The target is the ADP-ribose pyrophosphatase YjhB, a NUDIX family protein from Streptosporangiaceae.

Target sequence: MTITRESARVLLIGADDRILLYRGLLLQVENPPYAWFTPGGGVDPGESLSQAAARELREELGHIVAPEELGTVVATSEGTWSLAGRRYASRDSYFLLRVDGLEVDTSGMDEDERAVTDRFEWWPADGLPGGDEPVVPRALGPLMERLIAGDLPATPVILPWHLLNDRGA

Starting nanobody, numbered sequentially along the chain: QVQLVESGGGLVQAGGSLRLSCAASGFPVESVAMAWYRQAPGKEREWVAAIYRYGSRTKYADSVKGRFTISRDNAKNTVYLQMNSLKPEDTAVYYCYVNYEGRYWGQGTQVTVSA

The two are predicted to dock like this:
Amino acid sequence: MTITRESARVLLIGADDRILLYRGLLLQVENPPYAWFTPGGGVDPGESLSQAAARELREELGHIVAPEELGTVVATSEGTWSLAGRRYASRDSYFLLRVDGLEVDTSGMDEDERAVTDRFEWWPADGLPGGDEPVVPRALGPLMERLIAGDLPATPVILPWHLLNDRGA
Amino acid sequence: QVQLVESGGGLVQAGGSLRLSCAASGFPVESVAMAWYRQAPGKEREWVAAIYRYGSRTKYADSVKGRFTISRDNAKNTVYLQMNSLKPEDTAVYYCYVNYEGRYWGQGTQVTVSA
């Protein structure tokens, strides 16, 4: 049976058109490597996606935003993964938030999150991390360029699932 | 406070030209990407063109490439949309747009292209 898990994440882009990512362990695979993620996390029971995204920004960054300020979901990515003999089906939903600047305050992170999160950094669209430490989601650069240009999608852009590293088509 | 005021719309025959202006204030206009959108009757608002910060790059929807040119005049804090070879399907209300600590559209300017 496939289990549906939802996360709400934020493409948090500063005034200089850089995106905030964090380096953390990719816990969806055995012996997890580091990767770069957008702020965000799982949706709690009773939360809307925007409520979850706002809560995660407060917890991970100390940044307070009303859910309404996040607007509509601009992108999604979904796929399956397996770990320790269990199968999961996940959907990640991405909001866009533009800020003038932001100082990251991780004091709201719990101990488990701290243990697997290395650091936050700002990245330009044309210089995103890659190689052995890829960005989640895939195809983030082209999406950033579109959003920075003010080209808001009428429906969420469907992004490639990041665990398609076997000979996929 | 972010303010965007469009002007330059009007009635023009197919094949004609118009230049739209967006007077912008309340943010560092030169250093923020700005865009034009349009909305035809009964249709969703659609992105048309953008100019990136400091004029470093421009981008256009396929339907207007080669006919429209976005530009800016930093001395006047104004962004322009030069629209050439206009077609009846370009008929719409045109909006200037910026995302600077929030999403802002102007009130729009009507462009009508007659056959």
């Amino acid at each position: 049976m496939t289990i549906t898990r939802e996360s709400a994440r934020v493409l948090l882009i500063g005034a200089d058109d850089r995106i905030l990512l964090y380096r953390g362990l990719l816990l969806q695979v055995e012996n997890p490597p580091y990767a770069w993620f957008t702020p965000g996390g799982g949706v709690d029971p009773g939360e809307s996606l925007s409520q979850a995204a706002a809560r995660e920004l407060r917890e991970e960054l100390g940044h307070i935003v009303a859910p309404e300020e996040l607007g509509t979901v601009v992108a999604t990515s979904e796929g399956t993964w397996s770990l320790a003999g269990r199968r999961y089906a996940s959907r990640d939903s991405y909001f866009l938030l533009r800020v003038d600047g932001l100082e990251v305050d991780t004091s709201g992170m719990d101990e488990d999150e701290r243990a697997v999160t290395d650091r936050f950094e700002w990245w330009p669209a044309d210089g995103l991390p890659g190689g052995d430490e890829p960005v989640v989601p895939r195809a983030l650069g082209p999406l950033m360029e579109r959003l920075i240009a003010g080209d808001l999608p009428a429906t969420p852009v469907i992004l490639p699932w990041h665990l398609l590293n076997d000979r996929g088509a | 406070q972010v303010q965007l005021v469009e002007s330059g719309g009007g009635l023009v025959q197919a094949g004609g030209s118009l230049r739209l202006s967006c007077a912008a204030s309340g943010f560092p206009v030169e250093s923020v990407a700005m865009a034009w959108y349009r909305q035809a009757p009964g249709k969703e608002r659609e992105w048309v063109a953008a100019i990136y910060r400091y004029g470093s790059r421009t981008k256009y929807a396929d339907s207007v490439k080669g006919r429209f040119t976005i530009s800016r005049d930093n001395a006047k804090n104004t962004v322009y949309l030069q629209m050439n070879s206009l077609k009846p399907e370009d008929t719409a209300v045109y909006y200037c747009y910026v995302n600077y600590e929030g999403r802002y559209w102007g009130q729009g300017t009507q462009v009508t292209v007659s056959a």

All structures and binding outcomes described here are predictions, with no experimental measurements behind them.

Introduced into the starting design, which is the first reference, alanine 50 to histidine (CDR2) and arginine 103 to lysine (CDR3) give a severely compromised predicted affinity. Binder Ala50 rests against target Ala149, while binder Arg103 hydrogen-bonds to the target's Leu96 backbone and lies against its Leu152. The variant cannot be placed reliably, so its contacts are unknown. Histidine may crowd the site, or lysine may lack the reach of arginine.

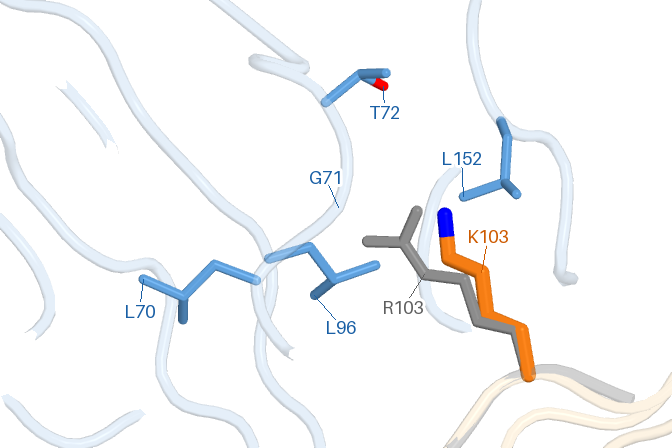
Arginine 103 to lysine, overlaid on the reference pose near target Leu96 and Leu152, with the old side chain gray, the new one orange and target residues blue. Only one of the repeated predictions is pictured each time, with dashes for its possible hydrogen bonds; some don't hold up in repeat predictions, and the text doesn't count them.

There is reason to expect that tyrosine 52 to methionine (CDR2) with asparagine 99 to tryptophan (CDR3) makes binding much weaker. In the reference, Tyr52 covers target Ile148 and Ala149 and hydrogen-bonds to the Glu145 backbone in the same helix, and binder Asn99 meets target Arg98. No dependable complex emerges, perhaps because the tyrosine ring is lost or the indole is too bulky.

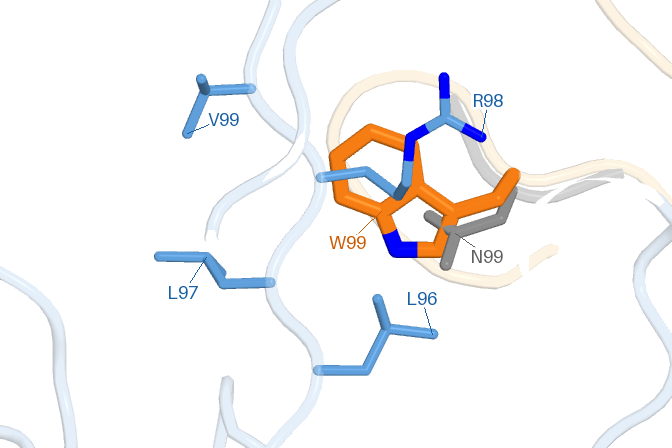
Asparagine 99 to tryptophan, overlaid on the reference pose near target Leu96 and Arg98.

With alanine 50 to leucine and tyrosine 100 to phenylalanine (CDR3) introduced, the computed affinity falls sharply. The binding geometry becomes uncertain. Binder Tyr100 only grazes target Asp100 in the reference, so crowding of target Ala149 by the leucine is a plausible cause, although the two mutations are not separated.

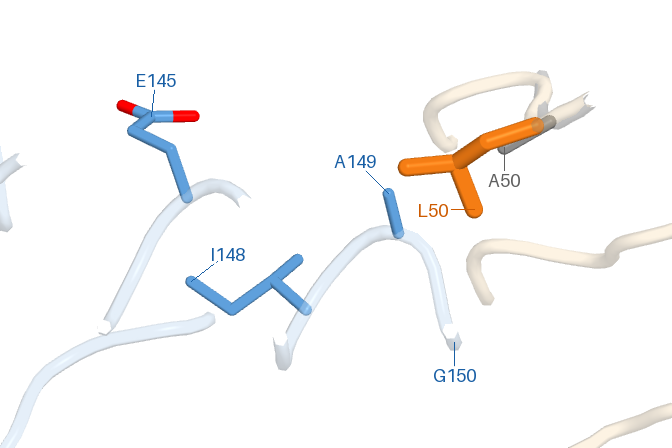
Alanine 50 to leucine, overlaid on the reference pose near target Ile148 and Ala149.

If alanine 35 to methionine (CDR1) and asparagine 99 to tyrosine are engineered into the binder, the target is predicted to find it a far looser partner. Binder Ala35 makes marginal contact with target Ala149, and binder Asn99 adjoins target Arg98. Both mutations add volume that may not fit, but there is no trustworthy pose to confirm this.

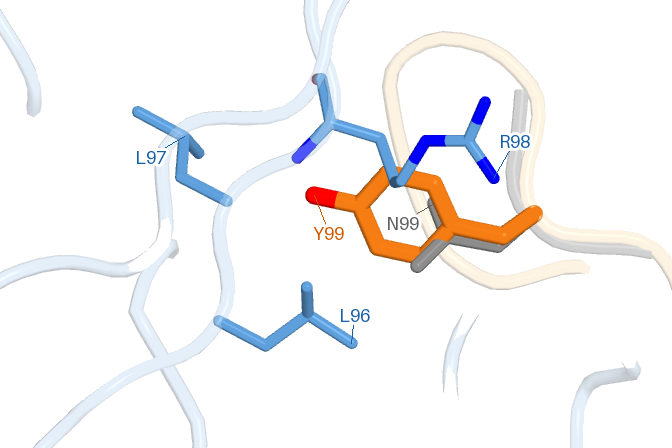
Asparagine 99 to tyrosine, overlaid on the reference pose near target Leu96, Leu97 and Arg98.

Compared with the reference, serine 31 to lysine (CDR1) with lysine 59 to asparagine (CDR2) is modelled as much weaker. The original residues merely brush target Ala15 and Arg146, respectively, yet the variant has no well-defined binding mode. These slight contacts do not explain the loss.

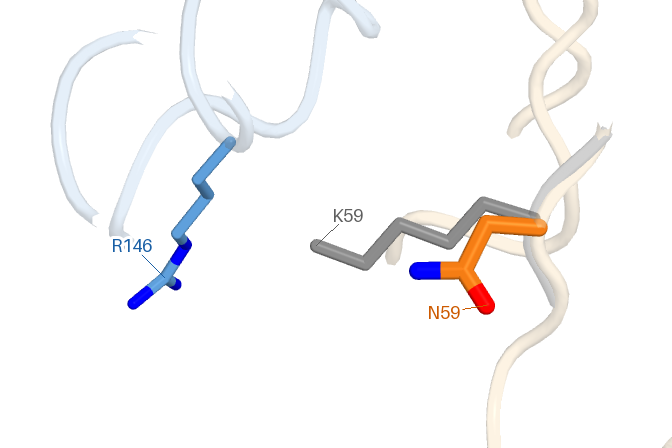
Lysine 59 to asparagine, overlaid on the reference pose near target Arg146.

Introduced into CDR2, arginine 53 to methionine and arginine 57 to valine give a greatly reduced predicted affinity. Binder Arg53 lies against target Asp16 and forms a salt bridge with the adjacent Asp17, while binder Arg57 pairs with target Glu145. Neutral side chains can keep neither ion pair, which may be why no convincing complex is found.

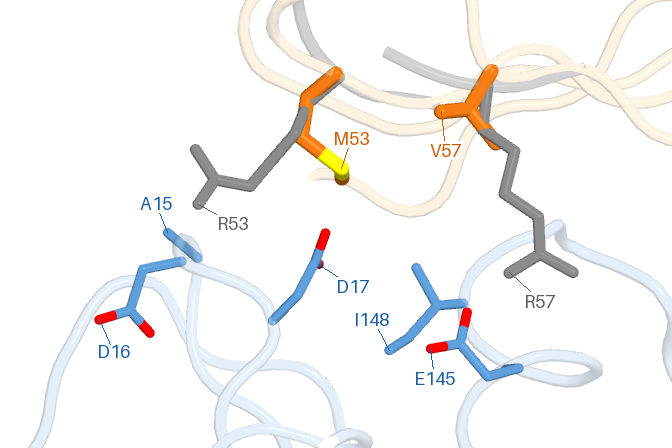
Arginine 53 to methionine and arginine 57 to valine, overlaid on the reference pose near target Asp16, Asp17 and Glu145.

Glutamate 101 to arginine with arginine 103 to tryptophan, both in CDR3, can be expected to make binding far weaker. Binder Glu101 sits against the like-charged target Asp100, so charge reversal looks attractive in principle. Tryptophan, however, may forfeit the hydrogen bond from Arg103 to the target's Leu96 backbone. The variant's placement is unreliable, and either mutation could be responsible.

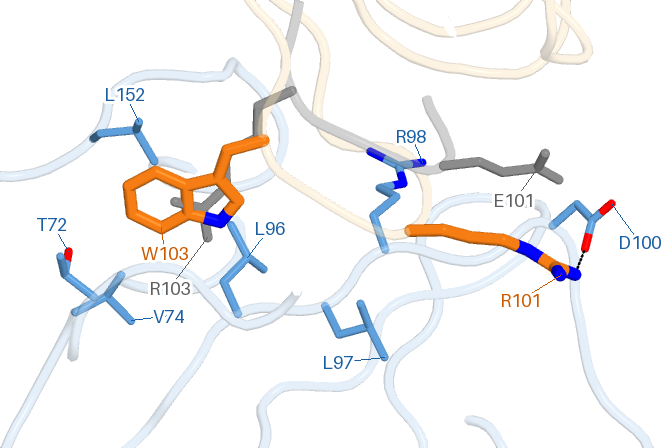
Glutamate 101 to arginine and arginine 103 to tryptophan near target Leu96, Asp100 and Leu152.

With tyrosine 52 to isoleucine and arginine 103 to leucine in place, the modelled affinity drops steeply. The original side chains hydrogen-bond to the target backbone at Glu145 and Leu96, respectively, which aliphatic side chains cannot do. The lack of a credible pose suggests that hydrophobicity alone is insufficient at one or both positions.

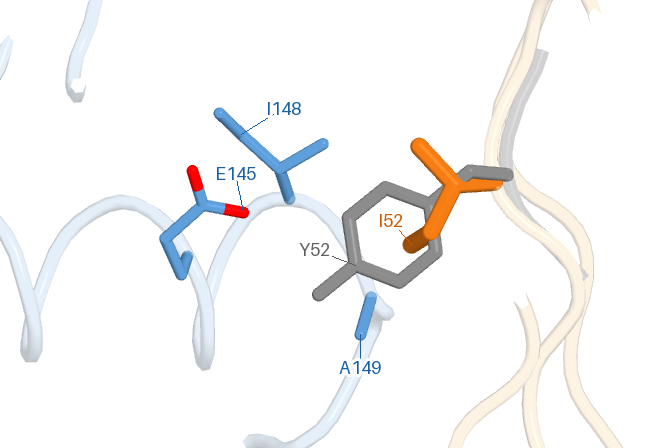
Tyrosine 52 to isoleucine, overlaid on the reference pose near target Glu145, Ile148 and Ala149.

A binder carrying tyrosine 52 to phenylalanine and asparagine 99 to leucine is predicted to be a much looser partner. Phenylalanine retains a ring for target Ile148 and Ala149 but has no hydroxyl for the Glu145 backbone, and leucine removes a polar amide beside target Arg98. With the new contacts unresolved, the loss cannot be assigned to either.

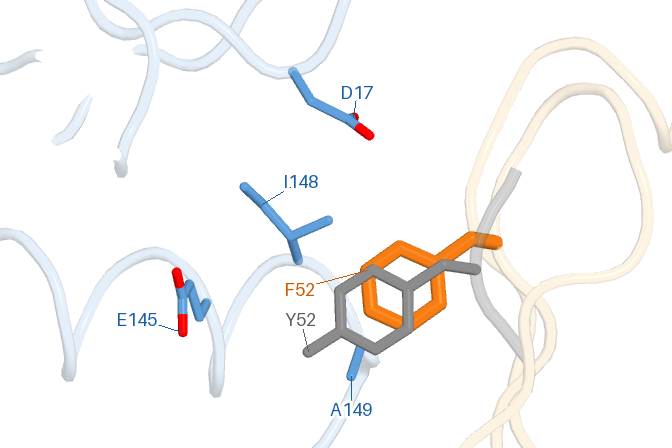
Tyrosine 52 to phenylalanine near target Glu145, Ile148 and Ala149.

Against the reference, arginine 53 to leucine with tyrosine 97 to aspartate (CDR3) is computed to bind far more weakly. Leucine cannot form the salt bridge to target Asp17, and aspartate puts a short, charged group where a ring lies over target Gly150 and Leu152. Either change could account for the absence of a clear binding mode.

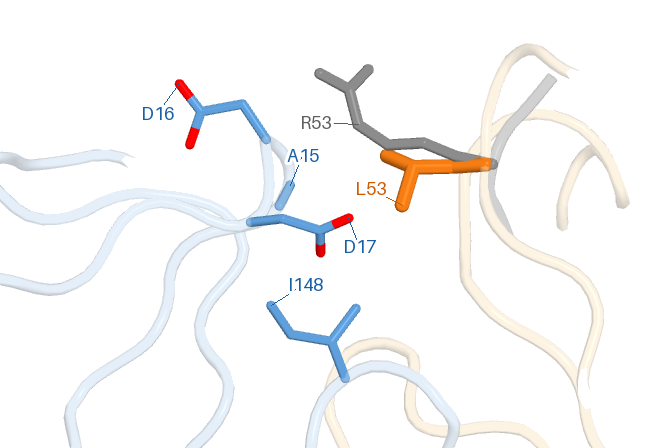
Arginine 53 to leucine, overlaid on the reference pose near target Asp16 and Asp17.

Introduced into CDR1, valine 32 to tyrosine and alanine 33 to asparagine give a greatly improved predicted affinity. Binder Val32 has no persistent target contact, whereas Tyr32 hydrogen-bonds to target Asp100. Binder Ala33 simply rests on target Ile148, whereas Asn33 hydrogen-bonds to that residue's backbone and to target Asp17. The longer, polar side chains appear to reach partners that the originals cannot, though their individual shares are unknown. This variant becomes the reference.

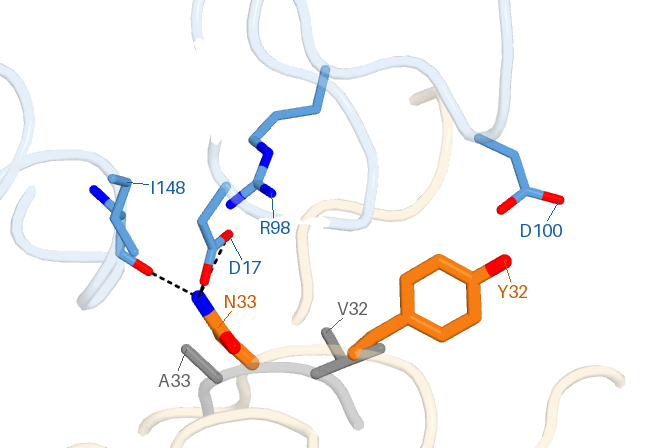
Valine 32 to tyrosine and alanine 33 to asparagine near target Asp17, Asp100 and Ile148.

There is reason to expect that serine 31 to aspartate with tyrosine 97 to arginine makes binding much weaker. The binder adopts a different pose. Its residue 97 leaves target Gly150 and Leu152 to form salt bridges with target Asp110 and Asp112, and its residue 31 trades a glancing contact with target Ala15 for equally faint ones with Arg5 and Tyr88. The new ion pairs apparently do not compensate for losing the original arrangement.

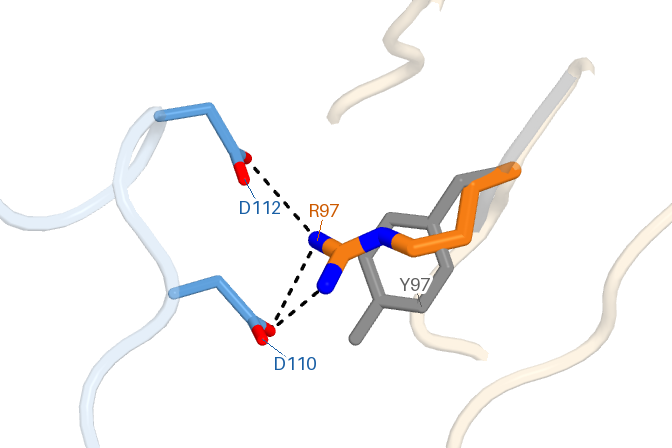
Tyrosine 97 to arginine near target Asp110 and Asp112, with the reference binder overlaid on the variant's pose.

With asparagine 33 to lysine and arginine 103 to lysine introduced, the predicted affinity falls substantially. No reliable geometry is obtained. Lysine at binder position 33 might pair with target Asp17, but probably cannot reproduce the amide's bridge between that residue and the Ile148 backbone. The bond from binder Arg103 to the target's Leu96 backbone is also at risk.

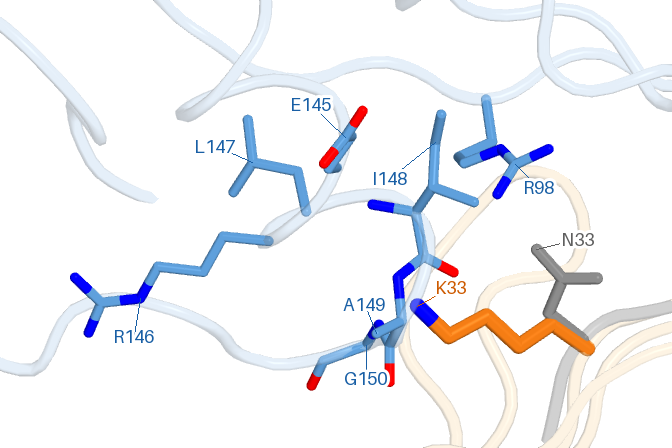
Asparagine 33 to lysine, overlaid on the reference pose near target Arg98 and Ile148.

If alanine 35 to tryptophan and glutamate 101 to tyrosine are engineered in, the target is expected to find the binder a far looser partner. Despite its charge, Glu101 of the reference contacts target Val99 and Asp100 and hydrogen-bonds to the latter's backbone. Tyrosine may disturb this fit, and tryptophan may be too large near target Ala149, but the variant's pose is too uncertain to tell.

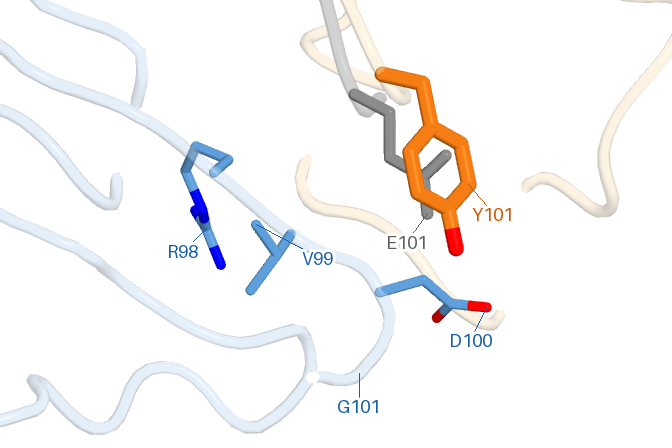
Glutamate 101 to tyrosine, overlaid on the reference pose near target Val99 and Asp100.

Relative to the reference, asparagine 33 to glycine with tyrosine 97 to histidine is much weaker in predicted binding. Glycine has no side chain to bond with target Asp17 and Ile148, and histidine offers a smaller, more polar ring to target Gly150 and Leu152. Both may contribute, and no settled complex emerges.

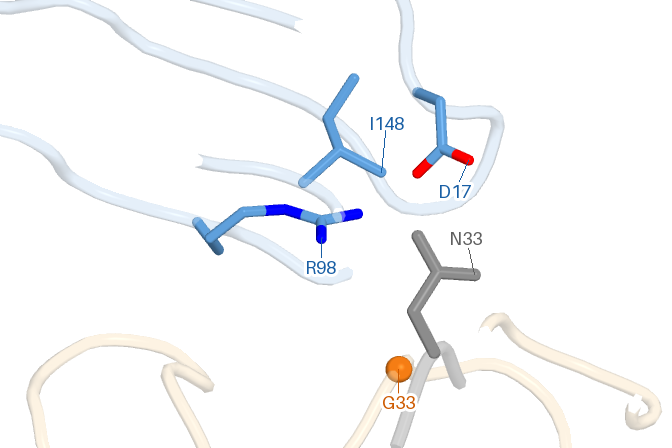
Asparagine 33 to glycine near target Asp17, Arg98 and Ile148.

Introduced into CDR3, asparagine 99 to leucine and glutamate 101 to glycine give a much higher computed affinity. Binder Leu99 keeps the contact with target Arg98 and extends it to Leu96. Binder Gly101 gives up the glutamate's contacts with target Val99 and Asp100, sheds the like charge, and forms a backbone-to-backbone hydrogen bond with target Arg98. Elsewhere, that arginine gains a backbone hydrogen bond with binder Ser31 and packing from binder Tyr32. Binder Arg53 gains a bond to the target's Asp16 backbone, while Arg103 loses its bond to the target's Leu96 backbone.

Better packing and relief of repulsion plausibly combine here. Because Leu99 also occurs in the poorly performing variant with Phe52, it does not guarantee a gain by itself. Both mutations are carried into the new reference.

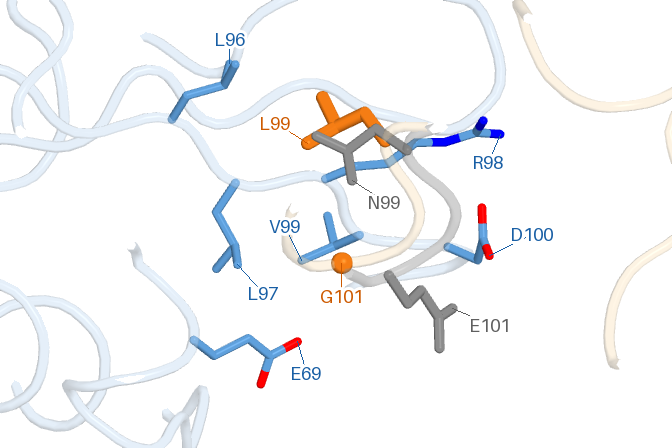
Asparagine 99 to leucine and glutamate 101 to glycine near target Leu96, Arg98 and Asp100.

Alanine 50 to glutamate with arginine 103 to lysine is expected to make binding far weaker. In the current reference, Arg103 hydrogen-bonds to the target's Leu70 and Thr72 backbones and Thr72 side chain, and leans on its Leu152. Lysine is unlikely to sustain that network, and glutamate brings bulk and charge against target Ala149. The variant cannot be positioned with confidence, and neither mutation is kept.

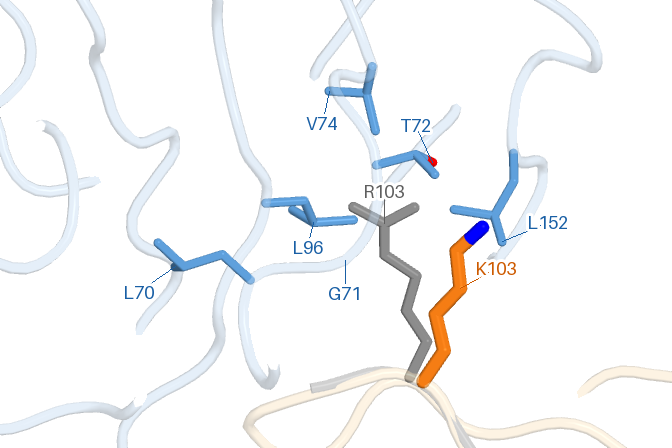
Arginine 103 to lysine, overlaid on the reference pose near target Leu70, Thr72 and Leu152.

The best design overall combines valine 32 to tyrosine, alanine 33 to asparagine, asparagine 99 to leucine and glutamate 101 to glycine. It has a confidently modelled interface and is predicted to bind far better than the starting nanobody.

Final sequence: QVQLVESGGGLVQAGGSLRLSCAASGFPVESYNMAWYRQAPGKEREWVAAIYRYGSRTKYADSVKGRFTISRDNAKNTVYLQMNSLKPEDTAVYYCYVLYGGRYWGQGTQVTVSA

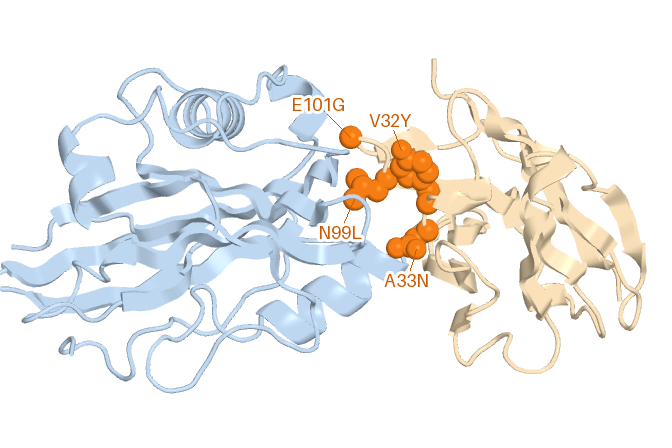
The whole final complex, with the target pale blue, the binder pale orange and side chains that differ from the start as orange spheres.

The predictions favor a binder that covers the target from Ile148 to Leu152 with aromatic side chains. Binder Tyr52 and Tyr97 do this together with framework Tyr37, Trp47 and Trp105, and Tyr37 and Trp47 also hydrogen-bond to the target backbone. Around this patch, the preferred side chains make specific polar contacts: Tyr32 with target Asp100, Asn33 and Arg53 with target Asp17, and Arg103 with target Leu70 and Thr72. Along the target strand bearing Leu96 and Arg98, the favored combination is a medium-sized hydrophobic residue, leucine, at binder position 99 and glycine at 101, which bonds through its backbone and places no negative charge beside target Asp100.

The predictions disfavor variants that enlarge binder Ala35 or Ala50, put aromatic residues at 99, lose the amide at 33, or replace Ser31, Tyr52, Arg53, Tyr97 or Arg103, even with a close relative such as lysine at 103. Because every variant carries a pair of mutations, these preferences for single positions remain inferences.